Biochemist: The target is MraZ, a bacterial transcriptional regulator, and the binder is a 94-residue minibinder.

Target sequence: MFIGTYYHSLDEKHRVAIPKSFRTELTPGSVITYGLDGCLFLFPSDSWNRLVEKLQTLPLTSKPARDFLRLLTYHASLVDADQLGRTLLPANLLELAHLTKEIVFAGALSRVEIWDKTRYHTYVESLSSQAGELEEALSELGI

Starting binder: GNPQEELDAALAATYGPAQKKRHRRLQKGQIEHNFKMIQRLKRLIALLRKRIAAGNNGERGRAVLALLLEILAKRIKNLAEAVRDAEATAARDQ

The predicted pose of the binder on its target:
Amino acid sequence: MFIGTYYHSLDEKHRVAIPKSFRTELTPGSVITYGLDGCLFLFPSDSWNRLVEKLQTLPLTSKPARDFLRLLTYHASLVDADQLGRTLLPANLLELAHLTKEIVFAGALSRVEIWDKTRYHTYVESLSSQAGELEEALSELGI
Amino acid sequence: GNPQEELDAALAATYGPAQKKRHRRLQKGQIEHNFKMIQRLKRLIALLRKRIAAGNNGERGRAVLALLLEILAKRIKNLAEAVRDAEATAARDQ
């Protein structure tokens, strides 16, 4: 379960240290891809495999289902961390998520999200101003 | 004594006025941001308790509350570690 927010920086070779508290759950076979809302998603291999298996049960005749699977899989790359726990972020993912030097790793329970720091704070601030939407969402979930 | 009261006391002991003053220069800093996220989570928990008290959420609501309290405990633990690490770093730089 990934929890917490960590500020890191890209180095000159576009490598970034994975937060120490996240490294034990991000074993070989972990996957990084372009996610939703303008960030990157970083999955442990078991969480990635379960997501893909579930998405493959969606009907082939559903264009929205096919497009979502393509979004996740076309940009997916295996995470290859060095002995210092740094990983190279692929150039296409840096561009898609508009990542600059300052990076945020945010735990999202089953996955880690990687954000440009400015974009992360803009997004998080917009969430906290929507208390009425949270109450309606809880009602729709039967909570 | 309930579990949330214990967590609230641990939070106050971890990141009280002295720690806030020390870390104040780090606006948008990691420690301050994680403290703000803890406060947002506490507001969500308060909303959920209100809905449970109104009878809207039964067994599912209580299960979600238990999960949010577990997340709150982990976030407070992480904050305590971050404050200790920052204080240890500051001591070495003296």

Where on MraZ does it sit?

Structural biologist: Its second and third helices cover the target's N-terminal stretch from M1 to Y7, a helical patch around Y120, and the C-terminal region ending at I143. All the structures and binding outcomes here are computed predictions, not measurements. Each design is built on the best one so far, the reference, and compared with it.

Biochemist: Does H33I/N34Y/M37Y render the binder less effective?

Structural biologist: Yes, it is predicted to be far less effective, with no reliable bound arrangement. In the reference, H33 on helix 2 hydrogen-bonds to target Y120, N34 bonds to the backbone of target T5, and M37 only grazes target V124. Losing two polar anchors while adding bulk probably spoils the fit.

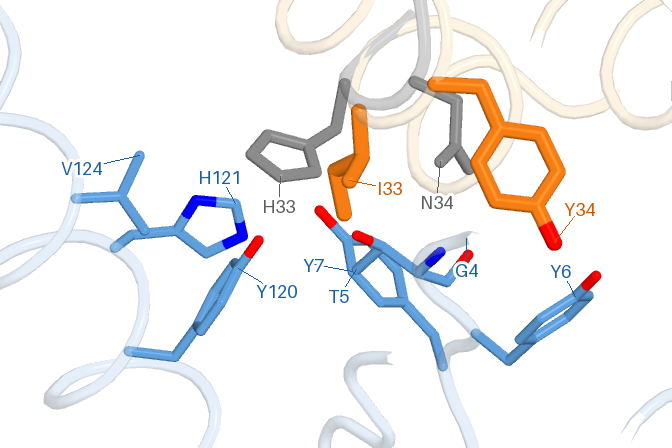
H33I and N34Y overlaid on the reference pose near target T5, Y120 and H121, with old side chains gray, new ones orange and target residues blue. Dashes in these pictures mark polar contacts in a single prediction; some don't hold up in repeat predictions, and the text doesn't count them.

Biochemist: Does G29L/Q30W sacrifice binding strength?

Structural biologist: Yes, predicted strength falls sharply, and the binder cannot be placed with confidence. Its Q30, on helix 2, lies against target Y6 and Y7 and hydrogen-bonds to the Y7 backbone, while G29 just brushes that tyrosine. Tryptophan is probably too large to reproduce the amide's bond, though the leucine may also contribute.

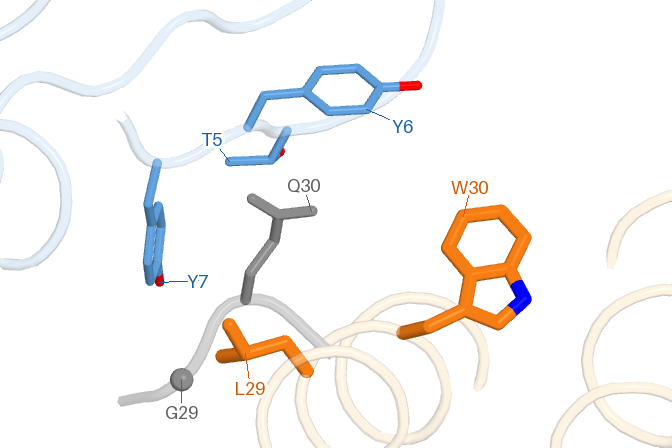
G29L/Q30W overlaid on the reference pose beside target T5, Y6 and Y7.

Biochemist: Does M37R/L67F undermine what the reference already does well?

Structural biologist: Yes, it badly undermines predicted binding, leaving no convincing complex. Binder M37 hardly reaches the target, and L67 on helix 3 has no steady partner there, so the contacts don't explain the loss.

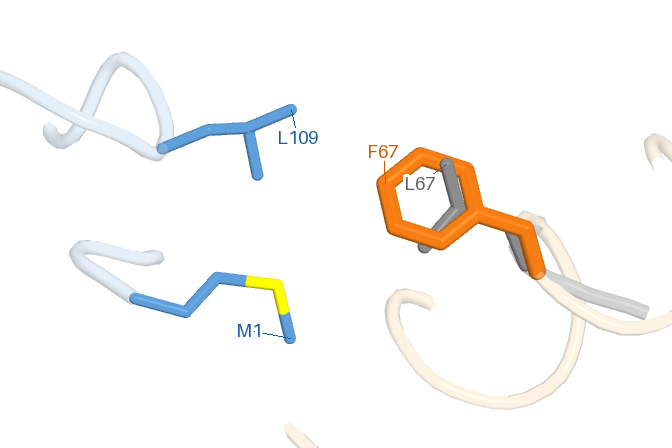
L67F overlaid on the reference pose near target M1 and L109.

Biochemist: Does E5D/G58T/A82M make the binder less effective?

Structural biologist: No, it is predicted to be more effective, and it becomes the reference. None of these positions holds a steady contact in the starting design. Now T58, in the loop before helix 3, hydrogen-bonds to the backbone of target G142, and M82 on helix 3 rests against target Y6, a ring that suits methionine's flexible, nonpolar chain. Either could explain the gain. D5 on helix 1 has no steady partner in this design.

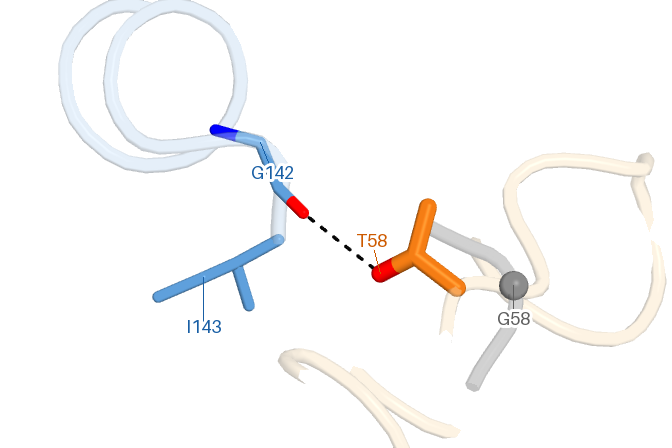
G58T beside target G142 and I143.

Biochemist: Does L47Y/R60M/K74E sacrifice binding strength?

Structural biologist: Yes, a great deal of predicted strength goes, and the placement becomes uncertain. In the reference, binder L47 meets target L134, E135 and L138, and K74 lies against target I3. R60 on helix 3 touches target I143 and hydrogen-bonds to the L141 backbone. Methionine's side chain cannot donate that bond, which is one plausible cause.

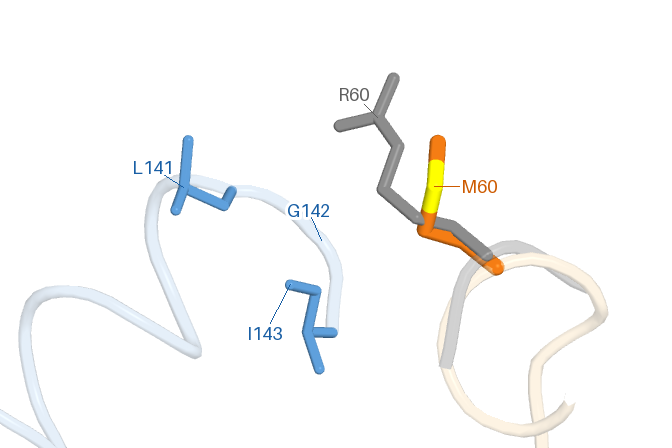
R60M overlaid on the reference pose beside target L141, G142 and I143.

Biochemist: Does Q30H/K74R undermine the reference?

Structural biologist: Yes, severely in the prediction, with no dependable binding position. Arginine keeps the charge and long chain of binder K74 beside target I3, so I suspect Q30H more. Histidine is polar, but its ring may not reach the target's Y7 backbone as glutamine does.

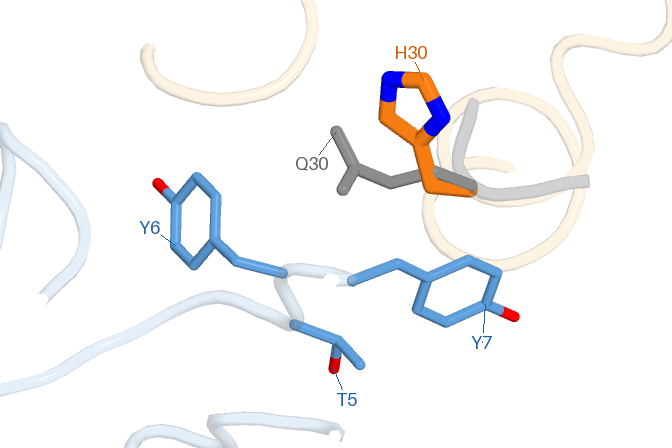
Q30H overlaid on the reference pose beside target T5, Y6 and Y7.

Biochemist: Does R60K/R75K render the binder less effective?

Structural biologist: Yes, far less effective as modelled, and no clear complex emerges. Both substitutions keep the positive charge, so charge alone seems insufficient. Arginine's reach and flat tip may matter for R60's bond to target L141, for R75's contact with target I3, or for both.

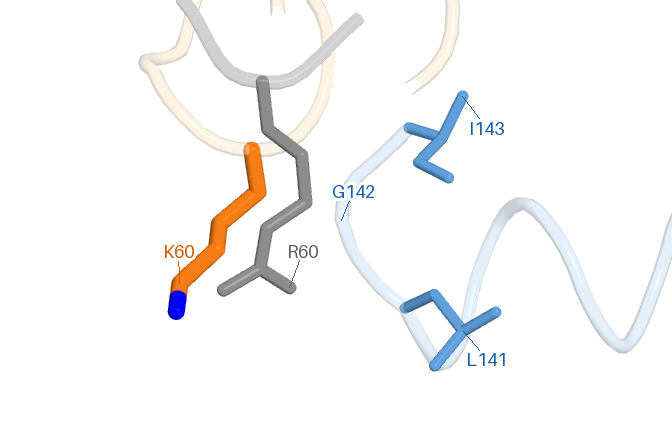
R60K overlaid on the reference pose near target L141 and I143.

Biochemist: Does Q30I/M82V give up binding strength?

Structural biologist: Yes, computed strength drops steeply, and the bound geometry is unresolved. Isoleucine cannot replace Q30's hydrogen bond to the target's Y7 backbone, and valine may be too short to reach target Y6 as M82 does. Both new residues also branch close to the backbone, which helices tend to disfavor.

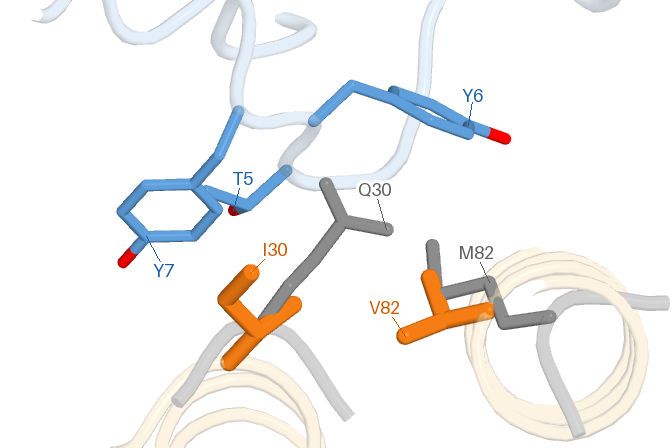
Q30I/M82V with target T5, Y6 and Y7.

Biochemist: Does H33M/R60M undermine what the reference does well?

Structural biologist: Yes, predicted binding is far worse, without a trustworthy placement. Methionine could offer nonpolar contact where H33 meets target T5, Y120 and H121, and where R60 meets target I143. It cannot keep their hydrogen bonds to target Y120 and L141 in the same form, which suggests that filling the space is not enough.

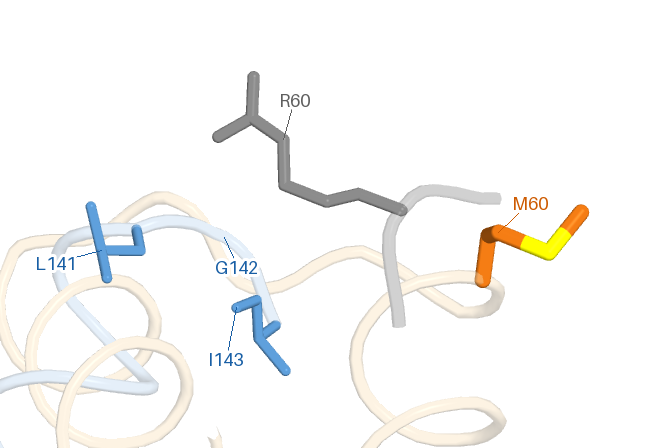
R60M overlaid on the reference pose alongside target L141 to I143.

Biochemist: Does H33S/R40I/R60L leave the binder less effective?

Structural biologist: Yes, far less effective by prediction. S33 keeps only the contact with target H121, and L60 still touches target I143 but loses the L141 bond. I40 settles against target L127 and S128, whereas R40 only skims V124 and S128, and binder K36 gains a salt bridge with target E125. However, binder Q30 and N34 lose their bonds to the target backbone. The new contacts apparently cannot make up for the lost hydrogen bonds.

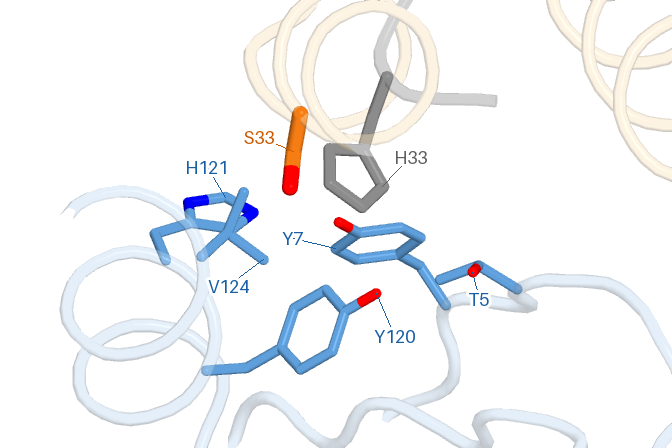
H33S among target T5, Y7, Y120 and H121.

Biochemist: Does N34S/R60L/N78Y sacrifice binding strength?

Structural biologist: Yes, the expected loss is large, and the binder finds no well-defined position. In the reference, N34, R60 and N78 hydrogen-bond to the target backbone at T5, L141 and I3, respectively. Serine is shorter, leucine nonpolar and tyrosine much bulkier, so all three bonds are probably at risk.

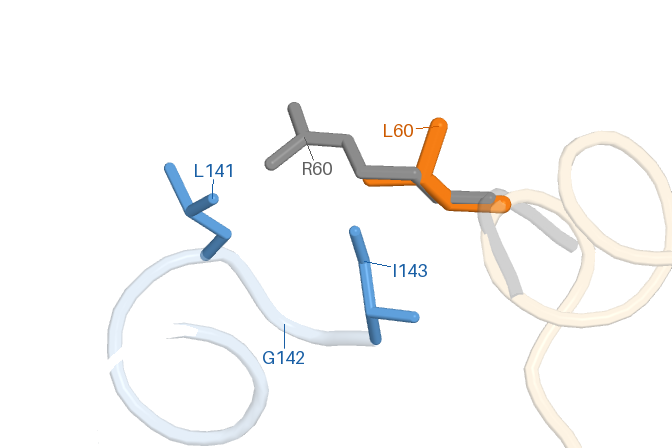
R60L overlaid on the reference pose beside target L141, G142 and I143.

Biochemist: Does L47Y/K74M undermine the reference?

Structural biologist: No, it keeps pace in the prediction, though it isn't carried forward. Y47 on helix 2 retains contact with target E135 and L138, loses L134 and adds a hydrogen bond to E135. M74 touches target M1 as well as I3. That tolerance makes L47Y a less likely cause of the loss with L47Y/R60M/K74E.

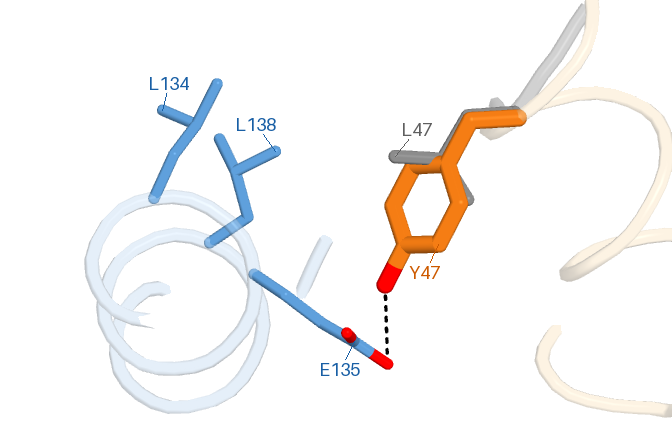
L47Y beside target L134, E135 and L138.

Biochemist: Does G29E/R40P render the binder less effective?

Structural biologist: No, it is predicted to be far more effective, and it becomes the reference. Where glycine offers almost nothing, E29 lies against target Y7 and forms a salt bridge with target K117. P40 gives up arginine's faint contacts. Elsewhere, Q4 on helix 1 gains contact with target K20 and hydrogen bonds to R23, while binder L47 and R51 lose touch with target L134 and L138, respectively. The salt bridge is an attractive explanation, but proline may also bend helix 2, and neither substitution is tested alone.

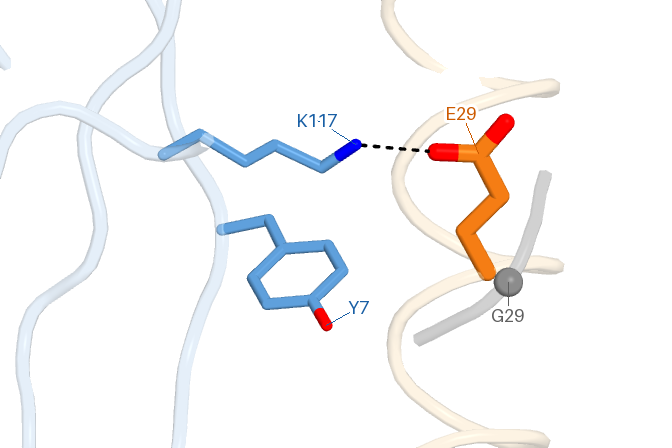
G29E beside target Y7 and K117.

Biochemist: Does E29W/G61H sacrifice binding strength?

Structural biologist: Yes, modelled strength falls a long way. W29 touches target Y7 and K117 but cannot form the salt bridge. H61 on helix 3 presses against target I143, which glycine only brushes, and binder Q4 loses its bonds to target R23. This fits a need for negative charge at position 29, although crowding at the target's tail could also contribute.

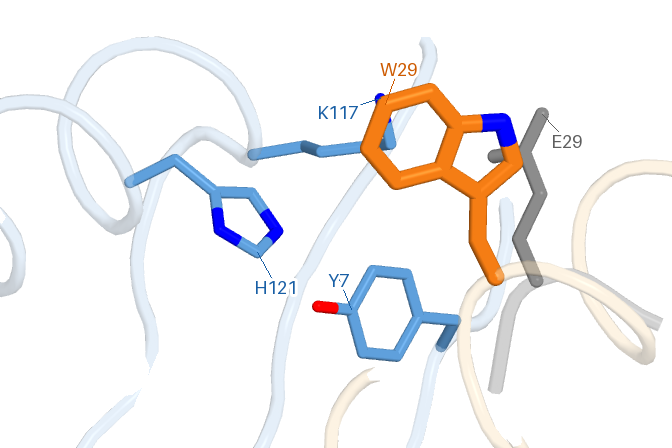
E29W with target Y7, K117 and H121.

Biochemist: Does Q4N/R22E/V83P undermine what the reference does well?

Structural biologist: Yes, predicted binding is worse. N4 keeps the bonds to target R23 but loses contact with T24. On helix 2, E22 gives up arginine's salt bridge with target E102. Position 83 has no steady target contact either way, yet proline may distort helix 3, and nearby binder E81 does lose its salt bridge with target K20. Binder Q19's bond to target S9 also disappears.

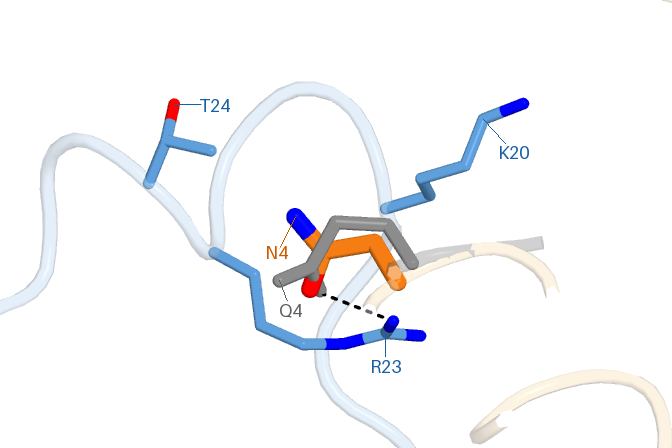
Q4N beside target K20, R23 and T24.

Biochemist: Does L7A/Q19E/K74T make the binder less effective?

Structural biologist: No, it is predicted to be about equally effective, so the reference stays. A7 on helix 1 keeps leucine's contact with target L84 but not R23. E19 loses the bond to target S9 and sits near the like-charged target E12, while T74 still meets target I3. A new contact between binder D8 and target K20 may offset the losses, or they may simply matter little.

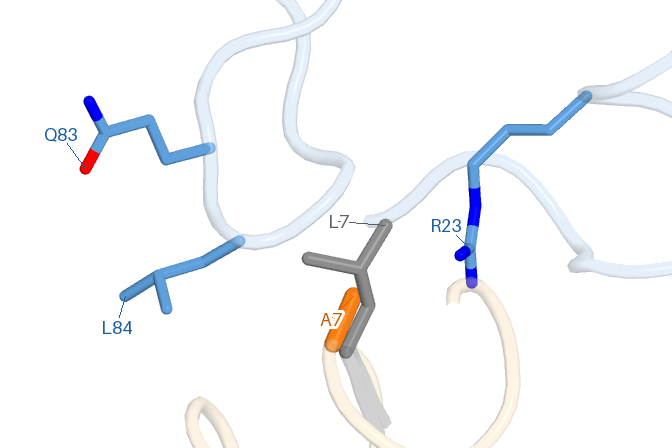
L7A near target R23, Q83 and L84.

Biochemist: Does R22E/K74Q/R75M sacrifice binding strength?

Structural biologist: No, predicted strength is roughly preserved, and the reference is unchanged. E22 trades the salt bridge with target E102 for a hydrogen bond to target S9, and now has E102 as a like-charged neighbor instead of target K101. Q74 stays against target I3, which M75 only grazes. Since R22E is tolerated here, Q4N or V83P seems the likelier cause of the earlier decline.

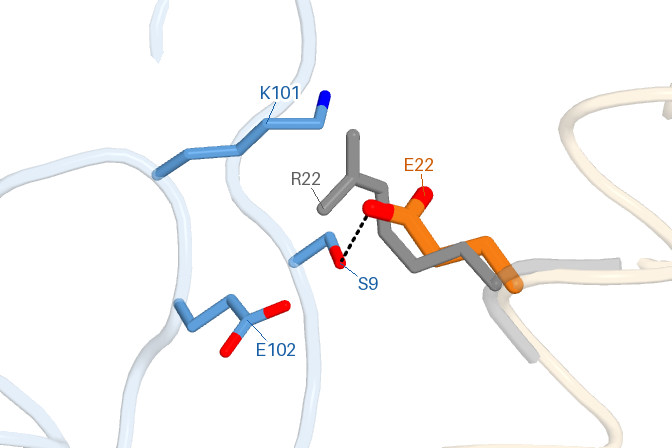
R22E among target S9, K101 and E102.

Biochemist: Which design comes out best overall?

Structural biologist: The one carrying E5D/G29E/R40P/G58T/A82M. It is predicted to bind far better than the start, and its interface is modelled with confidence.

Its sequence is: GNPQDELDAALAATYGPAQKKRHRRLQKEQIEHNFKMIQPLKRLIALLRKRIAAGNNTERGRAVLALLLEILAKRIKNLAEMVRDAEATAARDQ

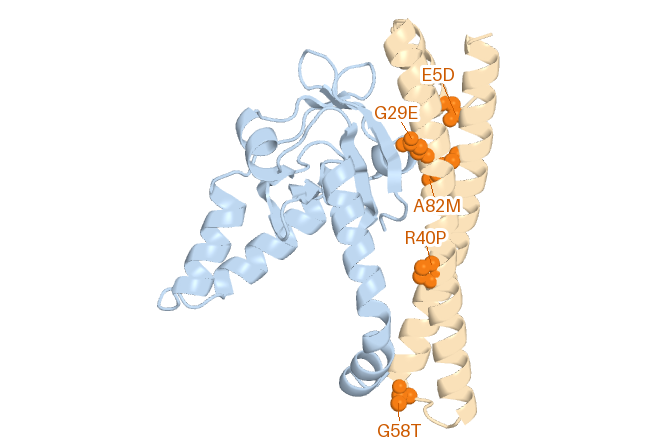
The whole final complex, with the target pale blue, the binder pale orange and the side chains that differ from the start as orange spheres.

Biochemist: So what does this target want from a binder?

Structural biologist: The predictions favor polar side chains that reach its exposed backbone: binder Q30, N34 and N78 along the N-terminal stretch, and T58 and R60 at the tail. They also favor histidine at 33 for target Y120, glutamate at 29 for target K117, and methionine at 82 against target Y6. Nonpolar binder V64 and I71 cover target I143 and I3. In the best design, binder D5, E81 and D85 pair with target K20, while Q4 and D8 engage target R23. Position 40 needs no direct contact, and position 74 accepts methionine, threonine or glutamine.

They disfavor replacing binder Q30, H33, N34 or R60, even with similar residues, and they argue against the bulky pairs M37R/L67F and E29W/G61H, and possibly proline at 83. Because every design combines substitutions, each preference at a single position remains an inference.